Side-chain requirements of a nanobody interface with a TraR/DksA regulator

A single arginine, set where a helix gives way to a glycine-rich loop, distinguishes the site studied here on a TraR/DksA family transcriptional regulator from Myxococcota. All structures and effects on binding below are computed, and however reasonable they appear, none has been measured.

Target sequence: MADKKNTTEASEDLDAFEYEEEAELTREDISRLREKLHAERESVKARIERHMAEAMADTDNLPDEMDIATRQSEQAYILRLADKEKKLLREIDHALGKFERGSYGVCEGTGDPIGLKRLELRPWTRYSIEYKEQLEREKGRHR

Starting nanobody: DVQLQASGGGSVQAGGSLRLSCVASQNVLSLGSSGWYRQVPGSQRERVALIGEVKTLYAGSVEGRFTISRDNAKNSIYLQMNNLKPEDSAVYYCRAVTYRTYWGQGTQVTVSS

Here is the predicted structure of the unmutated complex.
């Protein structure tokens, strides 16, 4: 009890080597999140393939110009969805690359840890919640 | 057991220069985010410069005067401090953030008018 209270005081900031024992991400966290990203990557790839196939589906049998125009609008919408999924795939691949660089879980805006809770909800995120809120305040105050 | 060793501090007249070095016992400074922070007694530690995953960033008070650099072969980062001012006097710490956060021991910089 008293030992833990002593280790949580402000003086702990100057004992940098002791912070190593309070890991931001454990080995198990890293393994689980990496697996989750790989699974999400495969899911996104499958959705892209499905949307591309749907957008390219044969329409030779459509009876009139109104049906053809409607189909073209649907194709454009499906391709936009596929484009959004391709952007997500790039974010997932970027996040997977961070494991190789040892930077997974580091906020790209501040250099601080993102935090496990946010990474569990959105493992491909580049930024901490704190940084995202700062950016939104700055956008709301731009003049 | 990762250790960061900061060095290169000292006393200098205003307008002078110093070069800080931070050497890691393992390859943590070439990974993730690395940088320099400084602290005056009684104040919060403030960010001075960052290098790595994020673009190189500087505190506004040091921009144009300080330059952070990295030498991956030597597991080191550096802070070149030019045109030093008395307000730059502080203990300077290096930091690496990977899966864990690592801090170096401080090195004192004292700038006299």
């Amino acid at each position: 009890m008293a030992d833990k209270k002593n280790t949580t005081e402000a003086s702990e900031d100057l004992d940098a080597f002791e912070y190593e024992e309070e890991a931001e991400l454990t080995r198990e966290d890293i393994s689980r999140l990496r697996e989750k990203l790989h699974a999400e990557r495969e899911s996104v790839k499958a959705r892209i393939e499905r949307h591309m196939a749907e957008a390219m589906a044969d329409t030779d049998n459509l009876p009139d110009e109104m049906d053809i125009a409607t189909r073209q609008s649907e194709q454009a919408y499906i391709l936009r969805l596929a484009d959004k999924e391709k952007k997500l795939l790039r974010e997932i691949d970027h996040a997977l690359g961070k494991f190789e660089r040892g930077s997974y879980g580091v906020c790209e805006g501040t250099g601080d840890p993102i935090g496990l809770k946010r990474l569990e909800l959105r493992p491909w995120t580049r930024y901490s919640i704190e940084y995202k809120e700062q950016l939104e305040r700055e956008k709301g105050r731009h003049r | 057991d990762v250790q960061l060793q900061a060095s290169g501090g000292g006393s200098v007249q205003a307008g002078g220069s110093l070069r800080l070095s931070c050497v890691a016992s393992q390859n943590v400074l070439s990974l993730g985010s690395s940088g320099w922070y400084r602290q005056v007694p009684g104040s919060q530690r403030e960010r001075v410069a960052l290098i790595g995953e994020v673009k190189t960033l500087y505190a506004g008070s040091v921009e144009g005067r300080f330059t952070i650099s990295r030498d991956n072969a030597k597991n080191s980062i550096y802070l070149q401090m030019n045109n030093l001012k008395p307000e730059d006097s502080a203990v300077y710490y290096c930091r690496a953030v990977t899966y864990r956060t690592y801090w170096g021991q401080g090195t004192q910089v004292t700038v006299s008018s």

Numbering is sequential along each chain and follows no antibody scheme. Mutations always refer to the nanobody, and each mutant is built on and compared with the best design so far, the incumbent.

Initially, Glu53 of CDR2 pairs with that arginine, target Arg101, while framework Arg47 and CDR3 Arg95 form salt bridges with target Asp112. Further along CDR3, Tyr99 lies against target Ile30 and Gly102 and hydrogen-bonds to the backbone of target Leu25 and Phe99.

1. L31R/S33D is expected to reduce affinity greatly. In CDR1, Leu31 rests on target Arg101, while Ser33 grazes target Val106 and Gly111. The mutant has no reliable binding mode, plausibly because it sets one arginine against another and brings a carboxylate to an uncharged patch.

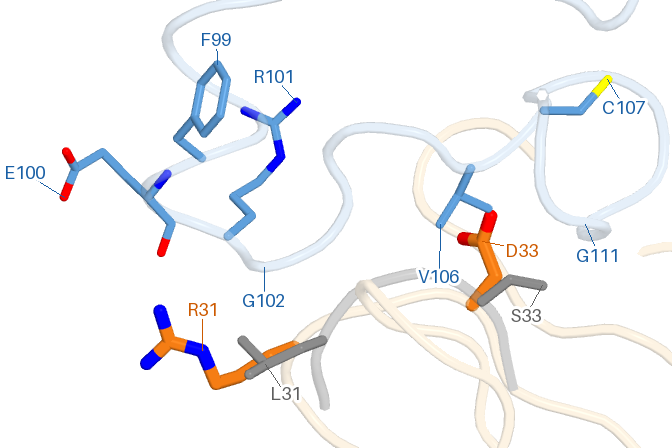
L31R/S33D overlaid on the incumbent's pose near target Arg101, Val106 and Gly111, with old side chains gray, new ones orange and target residues blue. Each close-up shows one of several predicted models, with close polar atoms joined by dashes; the text follows the consensus of the predictions, so the two can differ.

2. With E53Q/L57Q/V97T/Y99M, affinity is expected to fall. No dependable complex emerges. Gln53 cannot keep the salt bridge to target Arg101, Thr97 adds polarity where valine covered target Val106 and Pro113, and Met99 lacks tyrosine's ring and hydroxyl. Any of these could matter, whereas Leu57 had little contact to lose.

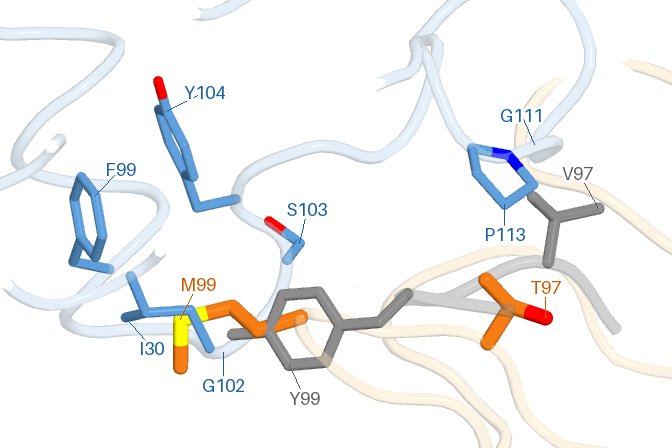
Y99M and V97T with target Ile30, Phe99, Gly102 and Pro113.

3. A large reduction in affinity is expected for L31I/R95P/V97I/Y99D. The model cannot place this mutant with confidence. The isoleucines preserve hydrophobic character, so suspicion falls on Pro95, which removes a charge partner of target Asp112 and may distort the base of CDR3, and on Asp99, a poor match for target Ile30.

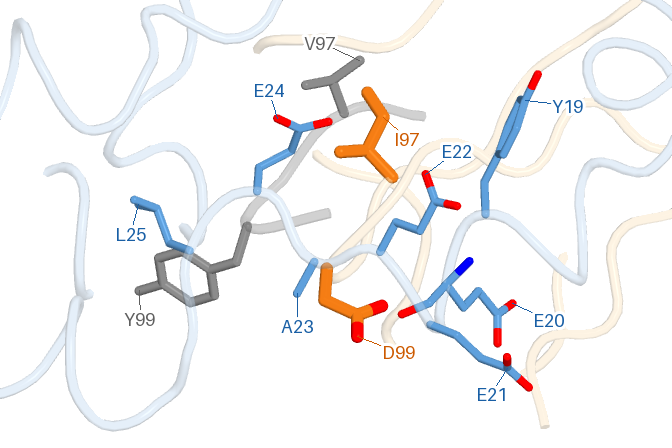
Y99D and V97I overlaid on the incumbent's pose, alongside target residues Tyr19 to Leu25.

4. L31M/G32S/S33A/R100F is expected to reduce affinity sharply. Of these residues, only Leu31 makes a firm contact, with target Arg101, so the contacts hardly explain why the pose becomes uncertain. One possibility is that a side chain at position 32 crowds the turn from target Arg101 to Ser103.

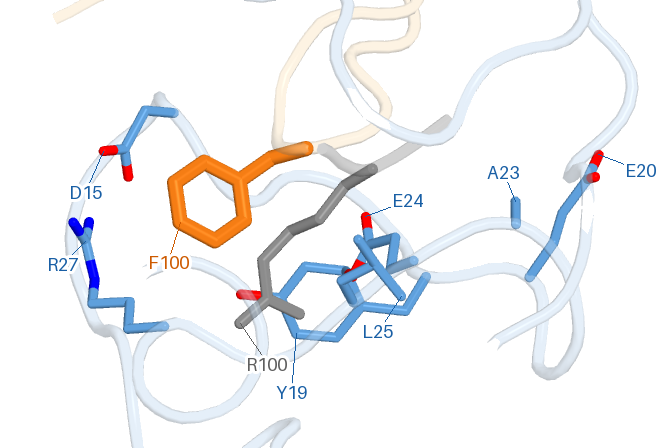
R100F with target Tyr19, Ala23, Glu24 and Leu25.

5. For T98D/T101I, the expectation is much lower affinity. Both CDR3 threonines touch the target only lightly, Thr98 near target Gly102, Tyr104 and Val106, and Thr101 near target Glu24 and Pro113. No convincing pose remains. Burying a charge at position 98 may be costly, but such faint contacts establish no cause.

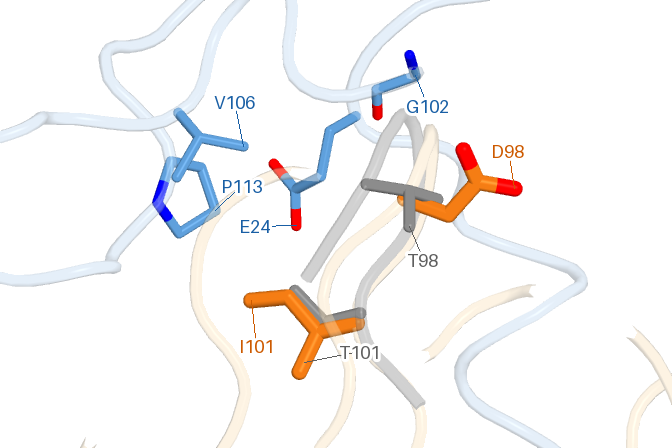
T98D/T101I overlaid on the incumbent's pose near target Glu24, Gly102, Val106 and Pro113.

6. L57M/R95N is expected to reduce affinity substantially. The CDR2 change is conservative and falls on a residue that only brushes target Gly109. Asn95, however, is too short and lacks the charge to reproduce the salt bridge with target Asp112, making it the likelier reason that no trustworthy complex forms.

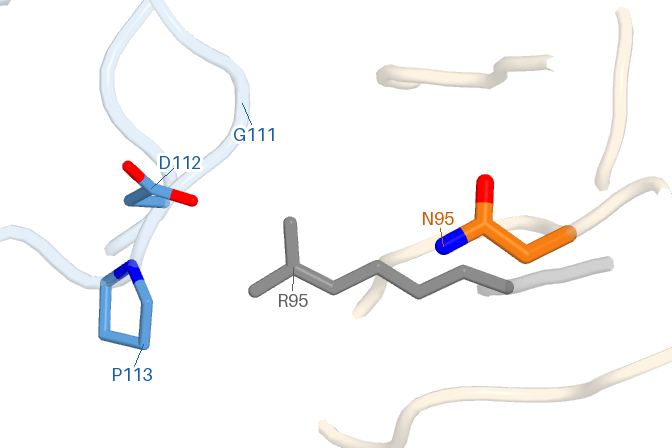
R95N with target Gly111, Asp112 and Pro113.

7. Affinity is expected to drop steeply with V54A/L57R/Y99R/Y102I. The binding mode is unresolved. Val54 and Leu57 are peripheral and nanobody Tyr102 has no stable contact, which points tentatively to position 99, where a flexible cation replaces the ring packed against target Ile30.

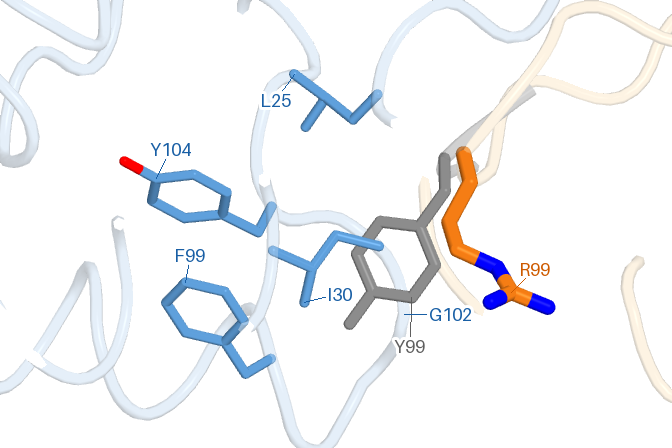
Y99R overlaid on the incumbent's pose among target Leu25, Ile30, Phe99 and Gly102.

8. L50Y/V54T/V97T/Y102W is expected to reduce affinity considerably. The mutant finds no settled position. In CDR2, Leu50 skims target Thr110 and Gly111, where a tyrosine may not fit, and Thr97 again offers a hydroxyl to the nonpolar target Val106 and Pro113. These effects cannot be separated.

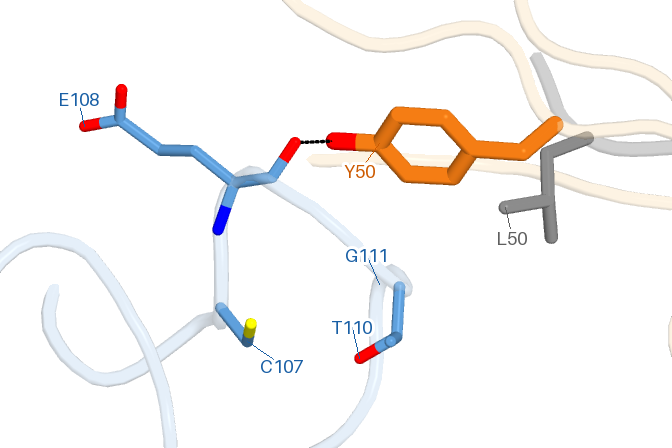
L50Y beside target Cys107, Glu108, Thr110 and Gly111.

9. T98L/Y99L carries the expectation of a severe reduction in affinity. No credible pose is obtained. Leu99 remains hydrophobic but cannot make a side-chain hydrogen bond to the backbone of target Phe99, suggesting that hydrophobicity alone is insufficient. The bulkier Leu98 could also be responsible.

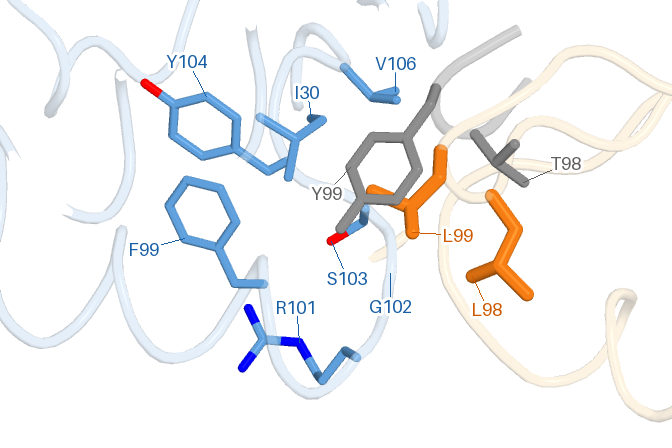
T98L/Y99L with target Ile30, Phe99, Gly102, Tyr104 and Val106.

10. E53D/L57Q is expected to enhance affinity, and the mutant becomes the incumbent. Glu53 paired with target Arg101 and hydrogen-bonded to target Ser103, but lay close to the like charge of target Glu108. Asp53 keeps both polar interactions, trades packing on the arginine for packing on the serine, and no longer approaches that glutamate. Relief of repulsion by the shorter acid is a reasonable, unproven explanation, since Gln57, like leucine, merely grazes target Gly109. Elsewhere, Val97 slips off target Val106.

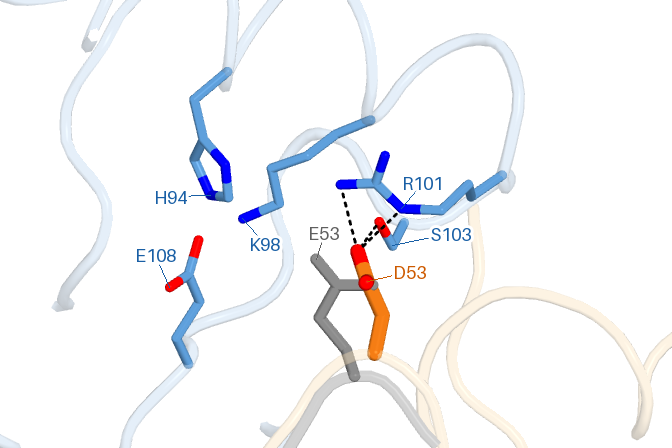
E53D with target Lys98, Arg101, Ser103 and Glu108.

11. G32T/S33D/Y99R/T101Y is expected to reduce affinity markedly. In the new incumbent, Gly32 shares a backbone hydrogen bond with target Arg101 and Ser33 sits against target Gly111. Larger residues may disrupt this close approach, and the Tyr99 ring is removed as well. The resulting complex is too uncertain to interpret.

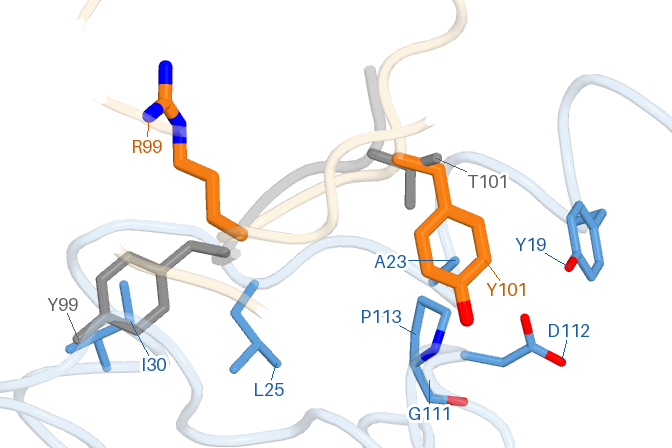
Y99R and T101Y overlaid on the incumbent's pose near target Leu25, Ile30 and Pro113.

12. Lower affinity is expected from V97Y/R100S. Tyr97 spans target Val106 and Pro113, where valine now packs only on the proline. However, the incumbent's Arg100 packs against target Glu24 and forms a salt bridge with it, whereas Ser100 scarcely reaches it. The pose shifts, and the added packing apparently fails to offset what is lost.

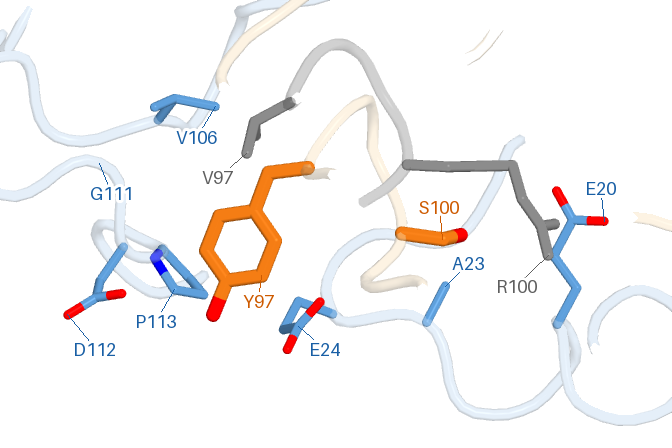
V97Y/R100S with target Ala23, Glu24, Val106 and Pro113.

13. L50N/V97Y is expected to leave affinity essentially unchanged, and the incumbent stands. Tyr97 covers target Val106 and Pro113 and now hydrogen-bonds to the backbone of target Ala23, while Asn50 gives up leucine's packing on target Thr110. Elsewhere, Ser33 meets target Val106, and Tyr37 and Gln57 gain hydrogen bonds to target Asp112 and the target Glu108 backbone, respectively. Leu31 and Asp53 lose their packing on target Arg101 and Ser103, so gains and losses seem to cancel.

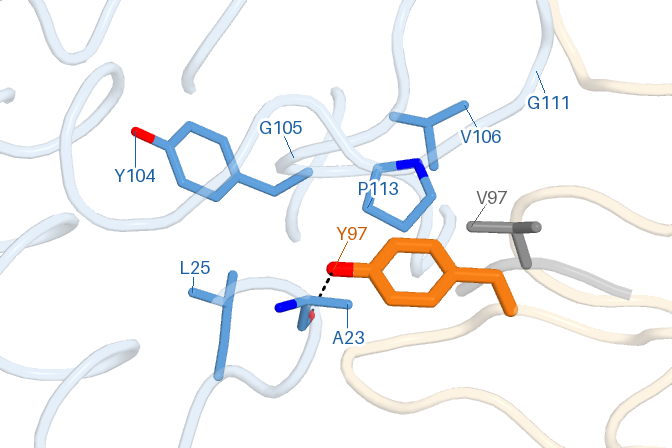
V97Y with target Ala23, Leu25, Val106 and Pro113.

14. S33A/R95S/Y99K/R100N is expected to reduce affinity drastically. No well-defined complex survives. The mutations remove the Arg95 and Arg100 salt bridges to target Asp112 and Glu24, together with the aromatic contact on target Ile30, leaving no way to apportion the loss.

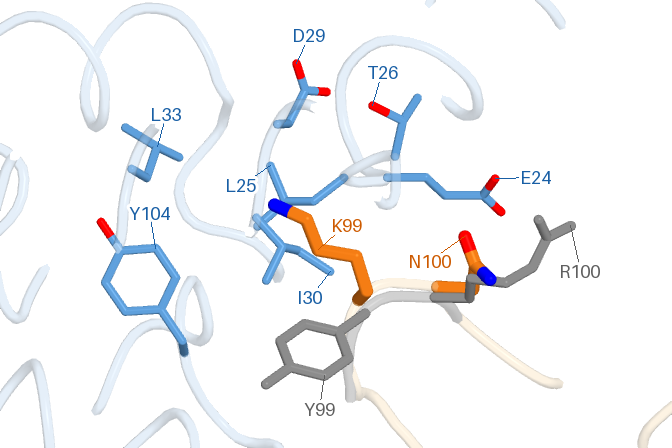
Y99K and R100N overlaid on the incumbent's pose near target Glu24, Leu25 and Ile30.

15. With L50N/K55P/V97Y/R100S, affinity is expected to rise, and all these mutations are carried forward. In a shifted pose, Asn50 exchanges leucine's packing on target Thr110 for a hydrogen bond to its backbone and contact with target Gly111. Tyr97 packs on target Ala23, Val106 and Pro113 and bonds to the Ala23 backbone. Ser100 replaces the salt bridge to target Glu24 with a hydrogen bond. Ser33 gains contact with target Val106, and Tyr37 and Arg47 with target Asp112, although Leu31 leaves target Arg101. Pro55 only brushes target Glu108, where lysine had no stable contact, but may stiffen CDR2. Since subsets of these mutations bring no gain in mutants 12 and 13, the benefit appears to depend on the combination.

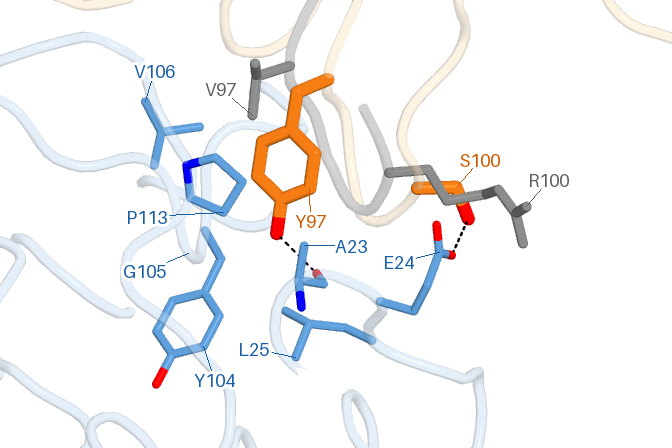
V97Y and R100S with target Ala23, Glu24, Val106 and Pro113.

The best design overall is mutant 15, which carries L50N/E53D/K55P/L57Q/V97Y/R100S relative to the start. Its predicted affinity is far higher than that of the starting nanobody, although its interface is modelled with only moderate confidence.

Final nanobody: DVQLQASGGGSVQAGGSLRLSCVASQNVLSLGSSGWYRQVPGSQRERVANIGDVPTQYAGSVEGRFTISRDNAKNSIYLQMNNLKPEDSAVYYCRAYTYSTYWGQGTQVTVSS

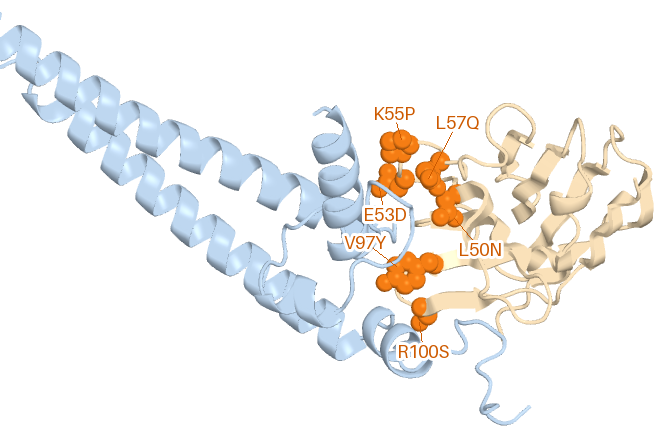
The final complex, with the target pale blue, the nanobody pale orange and side chains that differ from the start shown as orange spheres.

For this target, the predictions favor complementary charges at separate anchors: a short acid at nanobody position 53, which reaches target Arg101 and Ser103 while avoiding target Glu108, and arginines at 47 and 95 facing target Asp112, supported by Tyr37. They also favor tyrosine at 99, packed among target Leu25, Ile30, Phe99 and Gly102. Every mutant replacing Arg95 or Tyr99 fares worse, though always with other mutations present.

Around these anchors, the models prefer residues that fit closely against exposed target backbone: glycine at 32, serine at 33, asparagine at 50 and threonine at 98. Tyrosine at 97, across target Ala23, Val106 and Pro113, and serine at 100, beside target Glu24, are favored only in company with Asn50 and Pro55. The changes to avoid, on this computed evidence, are removing the anchoring charges, replacing the Tyr99 ring, and adding bulk or charge where CDR1 and position 98 meet the target.